Mutating a minibinder against a TatD family nuclease-associated radical SAM protein

The target is a TatD family nuclease-associated radical SAM protein from Eubacteriales, possibly a single domain of it.

Target sequence: MEHEPSVDEVKEAFNKYNLDDYDEIVFCGYGEPLMRINELIDVAKFIKEKSSIKIRINTNGLSDLIHNKKTAILLKDVIDAVSISLNAPNKEAYNRVTQPKFGEKSFDYMLDFAKDCKKYIKEVAFSVVDEISPEEIEESKQLAKKLDIPLRVRHKN

Starting binder sequence: MRVLSENAAFIFLYNREDGEILAIPFMSRPVTREEIERLAEELAEEYGTKPRVRIADLLPLSPEDR

Backbone model:
């Protein structure tokens, strides 16, 4: 039977490998890593004790809704980069495409999280997949530019 | 594979030179090797490499050896 790994199990896995063999560490998945924000911070601090390796989080940006508080400040000095899934250029498209479980407020909370991350984290970027229309890609670029957050357009294939 | 696990997350350790990605499970399952490899391919595309995926073995920490 499967179980969620404990922080100690994760740390023991790190002890088996030489971090100097790697260039970057990324928390990511189809699940949201910031669901486990406290465990993530604990593991990241453990990594930082052993190495200067860059640590990034790929996230849907809904951590403040998940935890019902401002969370970006908790990542300060622990996380080097955050990539936030923008996925759509506006609230209406975002709600249609992602059908967020937190409802219509999700897009604005995601944008606010991104702005907060800029206060505390060295690198903050948005990403979208190149399956949205060219007009939506351009609109996404304009939103990212307005917020002064770089946008990465990920190509399928 | 067709259905993605909405609860699965990983810590990927990435080597730019040979494209190795070591995957350490971080959030619970179910997840398949194909899902892990697809996530790794998305990450590796960012770096312009073809990924070579390894999955870390987790040690049991329970006194009941589970």
């Amino acid at each position: 039977m499967e179980h969620e790994p404990s922080v100690d199990e994760v740390k023991e896995a790190f002890n088996k490998y030489n971090l100097d063999d790697y260039d970057e560490i990324v928390f990511c998945g189809y699940g949201e890593p910031l669901m486990r924000i406290n465990e993530l911070i604990d593991v990241a601090k453990f990594i930082k004790e052993k190495s200067s390796i860059k640590i990034r989080i790929n996230t849907n940006g809904l951590s403040d809704l998940i935890h019902n508080k401002k969370t970006a400040i908790l990542l300060k000095d622990v996380i080097d980069a955050v990539s936030i899934s923008l996925n759509a250029p506006n609230k209406e498209a975002y709600n249609r495409v992602t059908q967020p479980k937190f409802g219509e407020k999700s897009f604005d909370y995601m944008l606010d999280f991104a702005k907060d991350c800029k206060k505390y984290i060295k690198e903050v970027a948005f990403s979208v997949v190149d399956e949205i229309s060219p007009e939506e890609i351009e609109e996404s670029k304009q939103l990212a530019k307005k917020l002064d957050i770089p946008l990465r357009v990920r190509h399928k294939n | 594979m067709r259905v993605l696990s909405e609860n699965a997350a990983f810590i990927f350790l990435y080597n730019r030179e040979d494209g190795e990605i070591l995957a350490i499970p971080f959030m619970s399952r179910p997840v398949t090797r194909e899902e892990i490899e697809r996530l790794a391919e998305e990450l590796a595309e960012e770096y312009g490499t073809k990924p070579r995926v390894r999955i870390a073995d987790l040690l049991p920490l329970s006194p009941e050896d589970r």

All structures and binding effects described here are computed, not measured.

Where does the binder mutant Tyr14→Asp, Leu22→Met, Arg38→Tyr, Leu59→Phe stand relative to the starting design, the first incumbent?

Result: Far behind in predicted binding. Tyr14, in the binder's first strand, forms backbone hydrogen bonds with target Asp23 and Glu24. Asp14 loses them, and the binder shifts. Met22 keeps the old contacts, Tyr38 meets target Tyr30, and Phe59 leaves target Glu12. An acid beside acidic neighbours is a plausible culprit, though it is not tested alone.

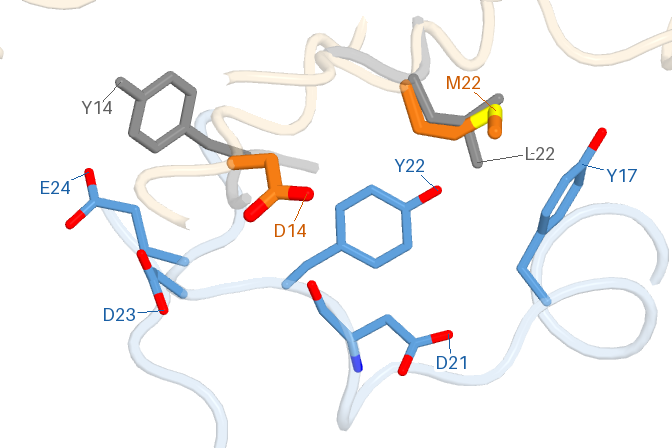
Leu22→Met and Tyr14→Asp near target Tyr17, Tyr22, Asp23 and Glu24, with old side chains gray, new ones orange and target residues blue. Throughout, dashed lines are the polar contacts of just the one model drawn; a bond that most other predictions lack is treated as absent in the text.

How should the Arg16→Thr, Ser28→Gly, Leu59→Phe mutant be ranked against the incumbent?

Result: Above it in predicted binding, so all three loop mutations carry forward. Thr16 gives up a salt bridge to target Glu24 but adds a hydrogen bond to target Asp23. Gly28 bonds through its backbone to target Glu4, which serine only grazed, perhaps because glycine bends more freely. Phe59 trades target Glu12 for His3. Their individual contributions cannot be separated.

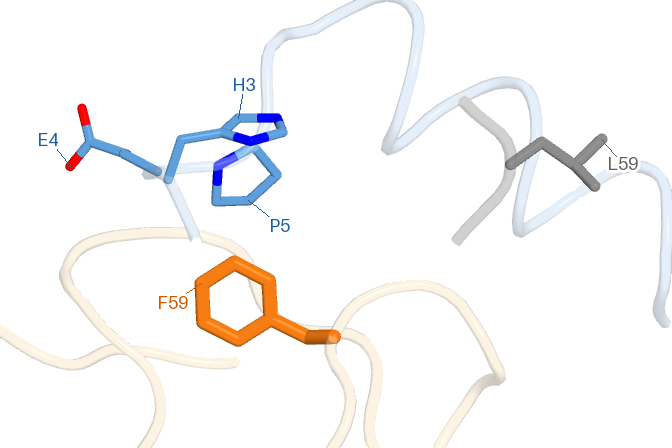
Leu59→Phe near target His3, Glu4 and Pro5, with the old binder laid onto the new pose.

Does combining Phe12→Met, Leu13→Phe and Glu46→Gln favour or disfavour binding?

Result: It is predicted to disfavour binding. The first-strand residues Met12 and Phe13 keep their predecessors' contacts. In the binder's helix, Glu46 forms salt bridges with target Arg56 and Arg152, whereas neutral Gln46 merely rests against target Arg154. The missing charge is the likeliest explanation.

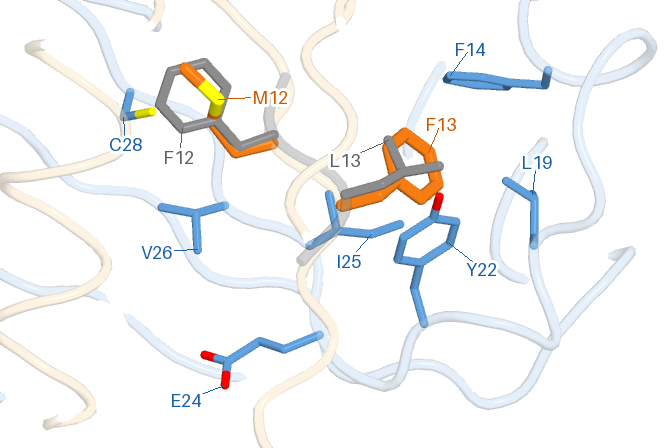
Leu13→Phe and Phe12→Met beside target Phe14, Tyr22, Ile25, Val26 and Cys28.

Does the Tyr14→Arg, Gly28→Ala, Pro60→Ile mutant outperform the incumbent?

Result: No, it is predicted to bind far more weakly. Arg14 gains a salt bridge to target Asp23 but loses the backbone pairing with target Glu24. Ala28 loses the hydrogen bond to target Glu4, and loop position 60 makes no lasting contact either way. Charge complementarity apparently cannot offset the disturbed backbone bonds.

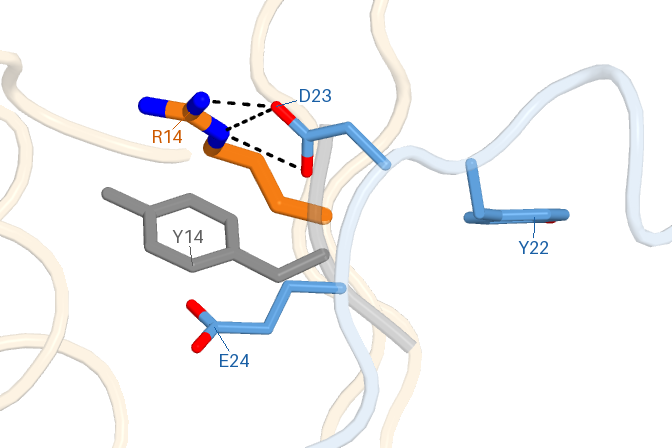
Tyr14→Arg beside target Tyr22, Asp23 and Glu24.

Where does the Ile24→Met, Leu43→Phe, Glu45→Asp, Leu58→Ala mutant stand relative to the incumbent?

Result: About level in predicted binding, and the incumbent stays. Met24, in the second strand, retains target Ala13 and Phe14 and reaches Tyr17. In the helix, Phe43 adds target Cys28 to its Val26 contact, while Asp45 nearly lets go of target His155. Ala58 loses the loop's contact with target Pro5. Gains and losses may cancel.

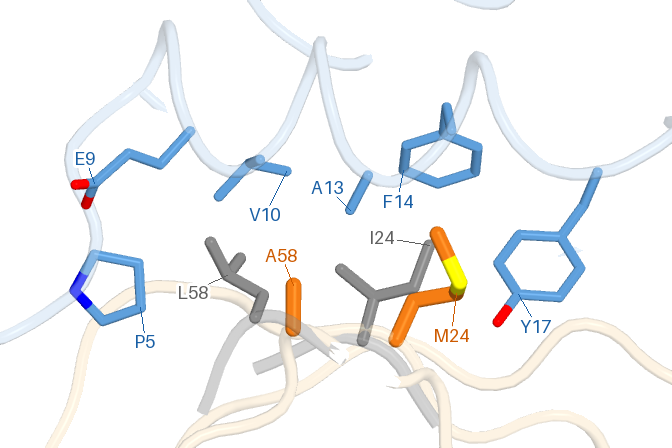
Ile24→Met and Leu58→Ala near target Pro5, Ala13, Phe14 and Tyr17.

How should the Phe12→Glu, Glu35→Asp, Glu46→Lys mutant be ranked against the incumbent?

Result: Below it in predicted binding. Glu12 keeps the backbone pairing with target Val26 but loses the packing against target Cys28. In the helix, Asp35 disengages from target Tyr30, and Lys46 loses the salt bridges to target Arg56 and Arg152. Lysine probably suits this positive patch poorly, although the other mutations may share the cost.

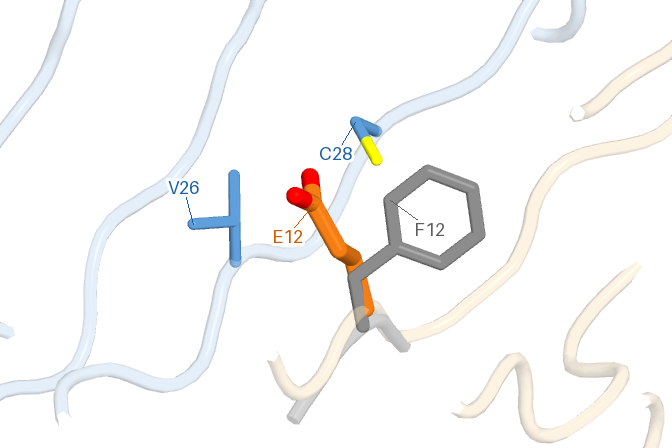
Phe12→Glu beside target Val26 and Cys28.

Does Ile24→Pro favour or disfavour binding?

Result: It strongly disfavours predicted binding. Ile24 lies against Ala13 and Phe14 of a target helix, while Pro24 has no stable contact. Nearby, binder Phe26 loses its backbone hydrogen bond to target Arg36. Proline lacks a backbone NH and fits strands badly, so it probably distorts the second strand as well as removing hydrophobic packing.

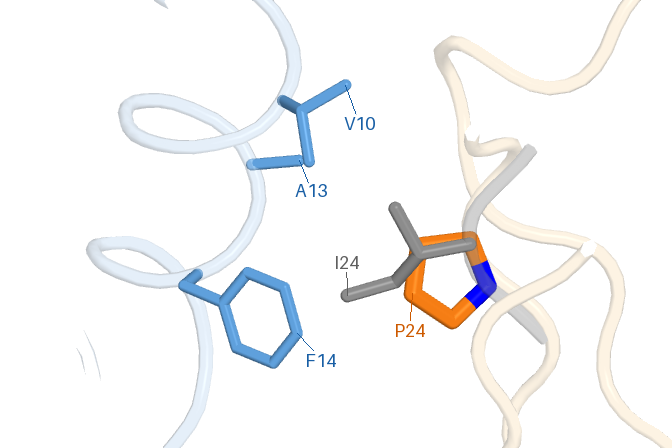
Ile24→Pro near target Val10, Ala13 and Phe14.

Does the Phe26→Asp, Glu45→Asp, Phe59→Glu mutant outperform the incumbent?

Result: No, it is predicted to underperform. Phe26, in the second strand, nestles among target Phe27, Arg36, Glu39 and Leu40, and small, charged Asp26 all but vacates this partly hydrophobic pocket. Glu59 leaves target His3, and Asp45 loosens from target His155. Since Asp45 also appears in a level mutant, the lost aromatic rings are the stronger suspects.

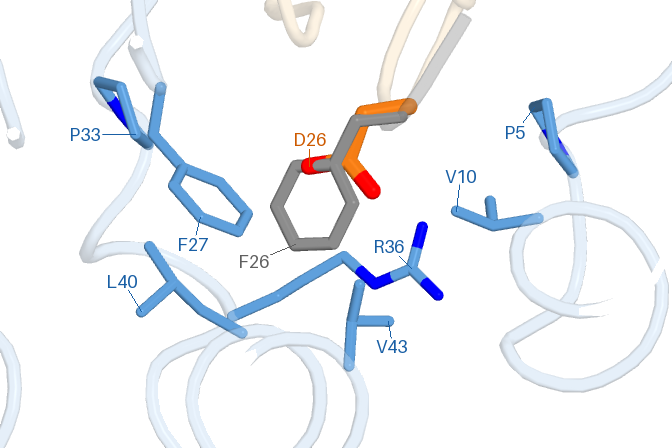
Phe26→Asp among target Phe27, Pro33, Arg36 and Leu40.

Where does the Tyr14→Val mutant stand relative to the incumbent?

Result: Ahead in predicted binding, and Val14 carries forward. The backbone hydrogen bonds to target Asp23 and Glu24 are unchanged. Elsewhere, binder Phe26 gains target Pro33 and binder Leu43 gains target Cys28, while a few other contacts lapse. Valine, branched at its beta carbon, favours strand geometry and may steady the pairing in a way that aspartate and arginine do not.

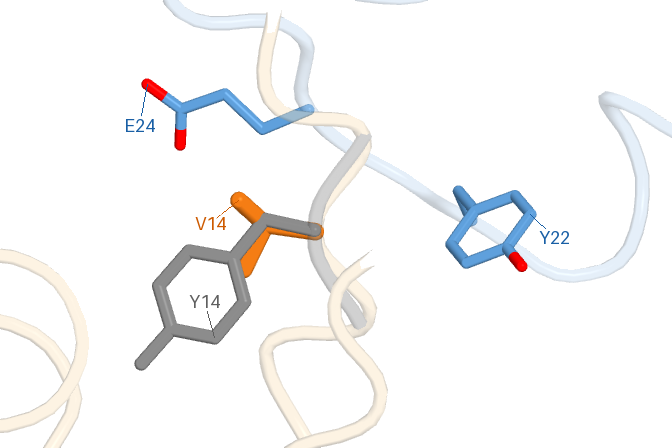
Tyr14→Val beside target Tyr22 and Glu24.

How should the Glu6→Gln, Phe12→Ile, Phe26→Tyr, Leu39→Ile mutant be ranked against the incumbent?

Result: Far below it in predicted binding. Gln6 loses a loop backbone bond to target Gly31. Ile12 and Ile39 keep the old contacts, but binder Leu43 leaves target Val26 and Cys28. Tyr26 stays in the pocket and hydrogen-bonds to the backbone of target Pro33 and Arg36. Burying its hydroxyl may be costly, but the contacts do not clearly explain so large a drop.

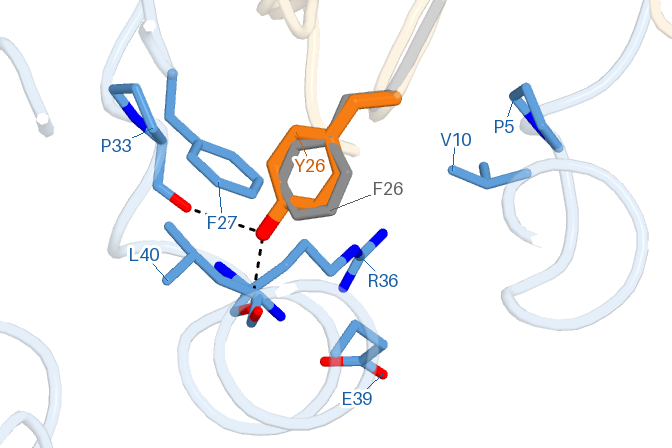
Phe26→Tyr among target Phe27, Pro33, Arg36, Glu39 and Leu40.

Does combining Glu6→Ala, Phe10→Trp, Val14→Met and Leu22→Asp favour or disfavour binding?

Result: It is predicted to disfavour binding strongly. Ala6, Trp10 and Met14 preserve their backbone bonds, and second-strand Asp22 still lies against target Tyr17 and Tyr22, adding a hydrogen bond to the latter. Binder Leu13, however, loses target Leu19 and Ile25. Placing a charge against aromatic rings and giving up valine's strand preference may both contribute.

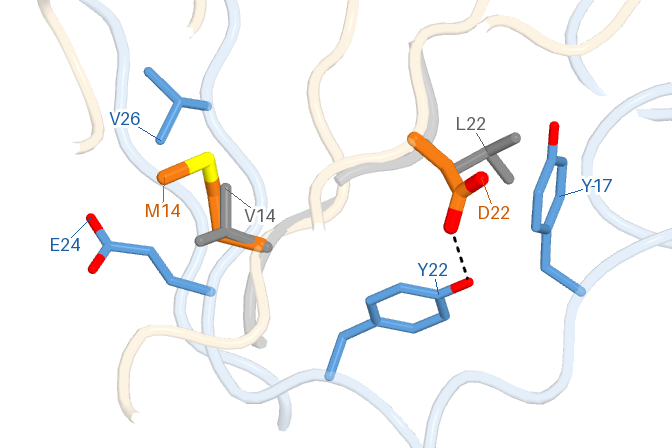
Val14→Met and Leu22→Asp near target Tyr17, Tyr22, Glu24 and Val26.

Does the Leu4→Pro, Leu13→Val, Arg29→Glu, Leu43→Ile mutant outperform the incumbent?

Result: Yes, it is predicted to outperform, and all four mutations carry forward. Val13 keeps target Phe14, Tyr22 and Ile25 but loses Leu19, while Ile43 keeps target Val26 but loses Cys28. Loop residues Pro4 and Glu29 make no lasting contact. These contacts do not explain the gain, though another valine may stiffen the first strand.

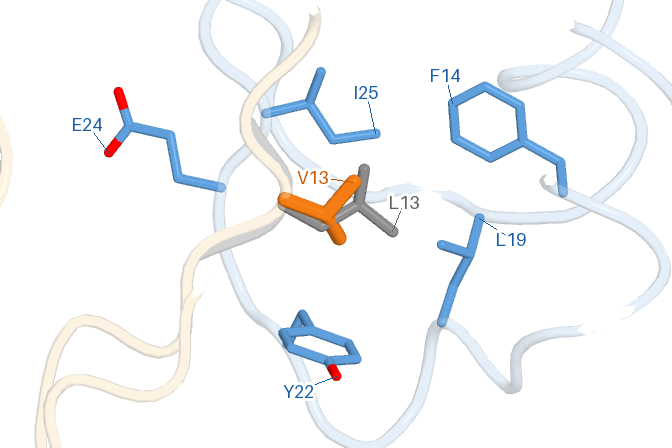
Leu13→Val among target Phe14, Leu19, Tyr22 and Ile25.

Where does the Ala9→Phe, Phe26→Trp, Glu45→Thr, Arg66→Lys mutant stand relative to the incumbent?

Result: Far behind in predicted binding. Phe9, in the first strand, spreads from target Pro33 onto Gly31 and Glu32. Trp26 trades target Pro33 and Arg36 for Pro5, Val10 and Val43. Binder Met27 loses target Gly31, Glu32 and Met35, suggesting that the larger rings crowd it out. Thr45 leaves target His155, and terminal position 66 remains unengaged.

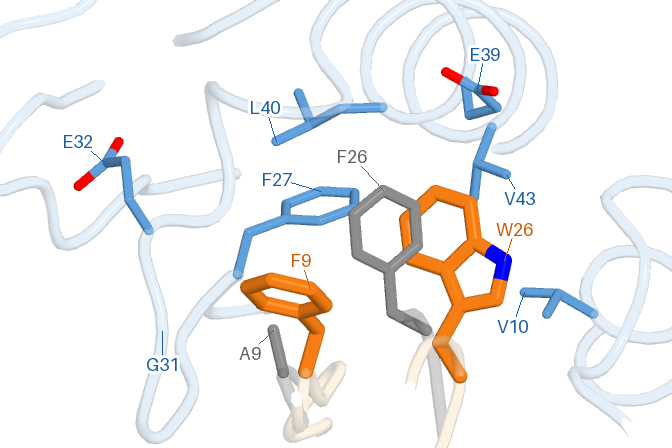
Phe26→Trp and Ala9→Phe near target Val10, Phe27, Gly31, Glu32, Leu40 and Val43.

How should the Asn15→Leu, Met27→Asp, Phe59→Arg mutant be ranked against the incumbent?

Result: Below it in predicted binding. Leu15, ending the first strand, swaps a hydrogen bond to the backbone of target Asp21 for contact with target Tyr22. Met27 spans target Glu4, Gly31, Glu32, Met35 and Arg36, whereas Asp27 keeps only Arg36 and brings like charge close to Glu4. Arg59 leaves target His3, Pro5 and Glu9. Each change could contribute.

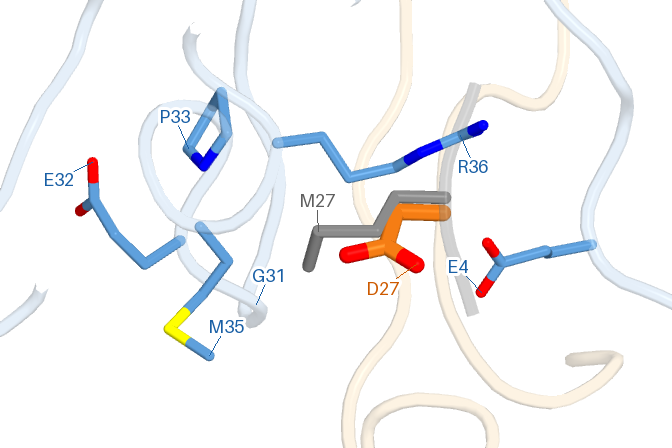
Met27→Asp among target Glu4, Gly31, Glu32, Met35 and Arg36.

Does Tyr47→Asp favour or disfavour binding?

Result: It is predicted to disfavour binding. Tyr47 reaches from the binder's helix to hydrogen-bond with target Glu24. Asp47 loses that bond and puts a negative charge near the same carboxylate. A hydrogen-bond donor thus seems to suit this spot better than an acid.

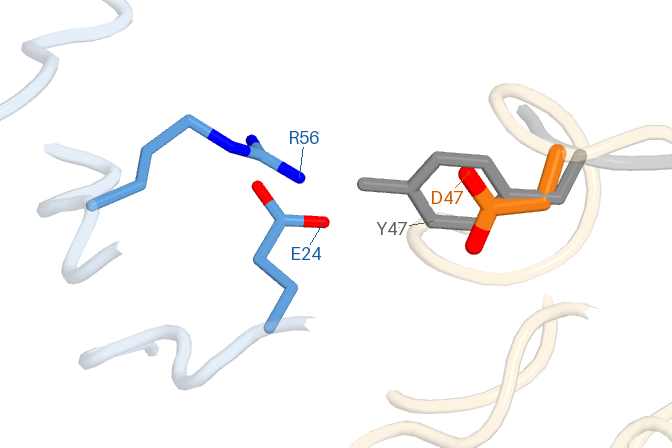
Tyr47→Asp near target Glu24 and Arg56.

Does the Glu20→Lys, Glu35→Asp, Glu41→Leu, Arg54→Glu mutant outperform the incumbent?

Result: No, its predicted binding is far weaker. Second-strand Lys20 adds backbone bonds to target Asp23, and Leu41 in the helix meets target Asn157. However, Asp35 loses a backbone bond to target Tyr30, and third-strand Glu54 loses arginine's hydrogen bond to target Tyr22. Those losses may matter, but do not obviously account for the size of the drop.

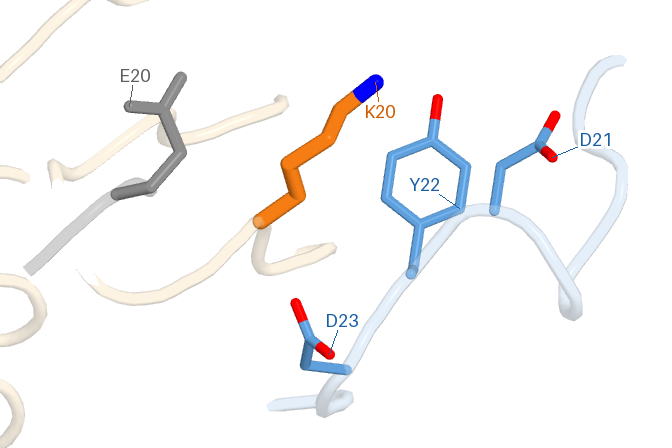
Glu20→Lys near target Asp21, Tyr22 and Asp23, with the old binder laid onto the new pose.

Where does the Phe10→Met, Ile24→Val, Leu39→Ala, Arg54→Gln mutant stand relative to the incumbent?

Result: Behind in predicted binding. Met10 keeps its backbone pairing and adds packing against target Cys28 and Gly29. Val24 loses target Ala13, Ala39 nearly leaves the target loop at Gly29 and Tyr30, and Gln54 loses the bond to target Tyr22. The shorter side chains probably leave the interface underfilled.

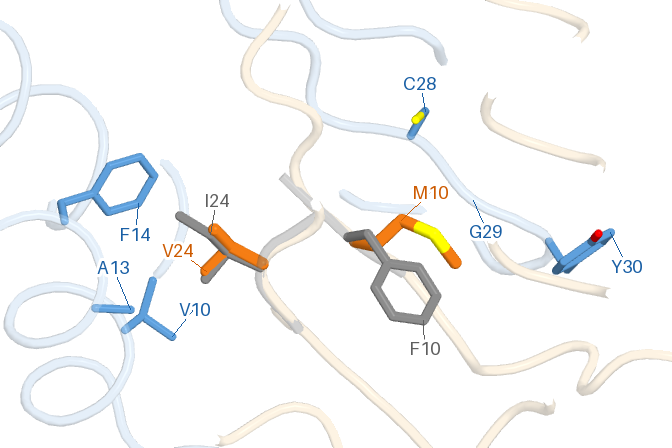
Phe10→Met and Ile24→Val near target Ala13, Phe14, Cys28 and Gly29.

How should the Glu46→Asp mutant be ranked against the incumbent?

Result: About level in predicted binding, so Glu46 stays. Asp46 keeps the salt bridges to target Arg56 and Arg152 and adds one to Arg154, without evident benefit. Together with the glutamine and lysine mutants, this suggests that negative charge matters more here than side-chain length.

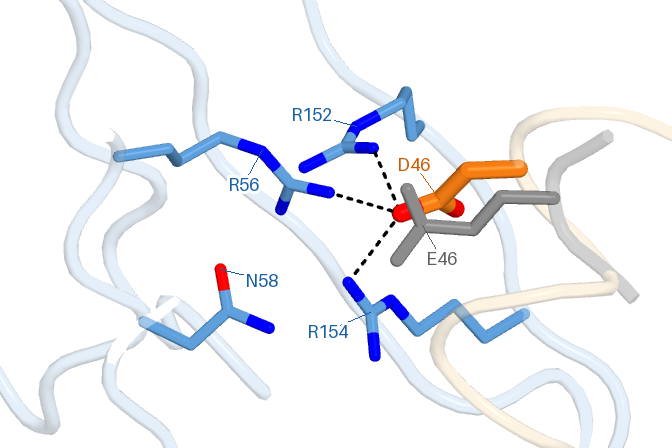
Glu46→Asp near target Arg56, Arg152 and Arg154.

The best design overall carries Leu4→Pro, Leu13→Val, Tyr14→Val, Arg16→Thr, Ser28→Gly, Arg29→Glu, Leu43→Ile and Leu59→Phe. It is predicted to bind far better than the starting design, with a confidently modelled interface.

Final binder sequence: MRVPSENAAFIFVVNTEDGEILAIPFMGEPVTREEIERLAEEIAEEYGTKPRVRIADLFPLSPEDR

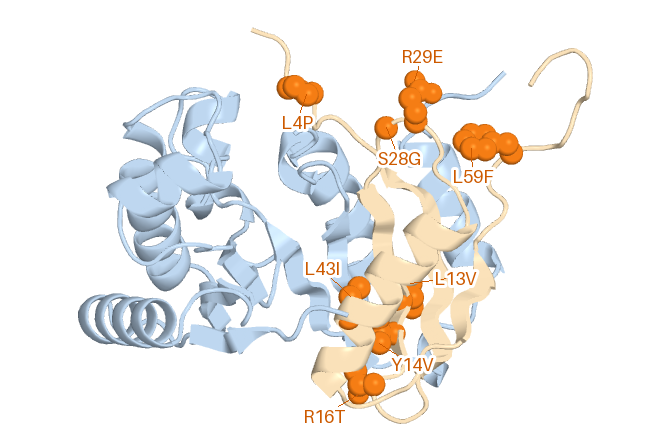
The final complex, with the target pale blue, the binder pale orange and side chains that differ from the start as orange spheres.

The predictions favour a binder whose first strand, through positions 10, 12 and 14, pairs its backbone with the target strand from Asp23 to Cys28. Valine at 14 helps on its own, and valine at 13 belongs to an improved combination. Hydrophobic side chains cover the adjoining surface: binder Leu22 and Ile24 meet target Tyr17, Ala13 and Phe14, binder Phe26 fills the pocket by target Phe27 and Leu40, and binder Met27 reaches target Met35. In the loops, the preferred set is Thr16, Gly28 and Phe59.

From the binder's helix, the predictions favour leucine at 39 against target Tyr30, an acid at 46 facing the target's arginines, and tyrosine at 47 bonded to target Glu24. They argue against proline at 24 and aspartate at 47. Less certainly, because these mutations come in groups, they disfavour charges at binder positions 14, 22, 26, 27 and 59, larger rings at 9 and 26, and the loss of Arg54.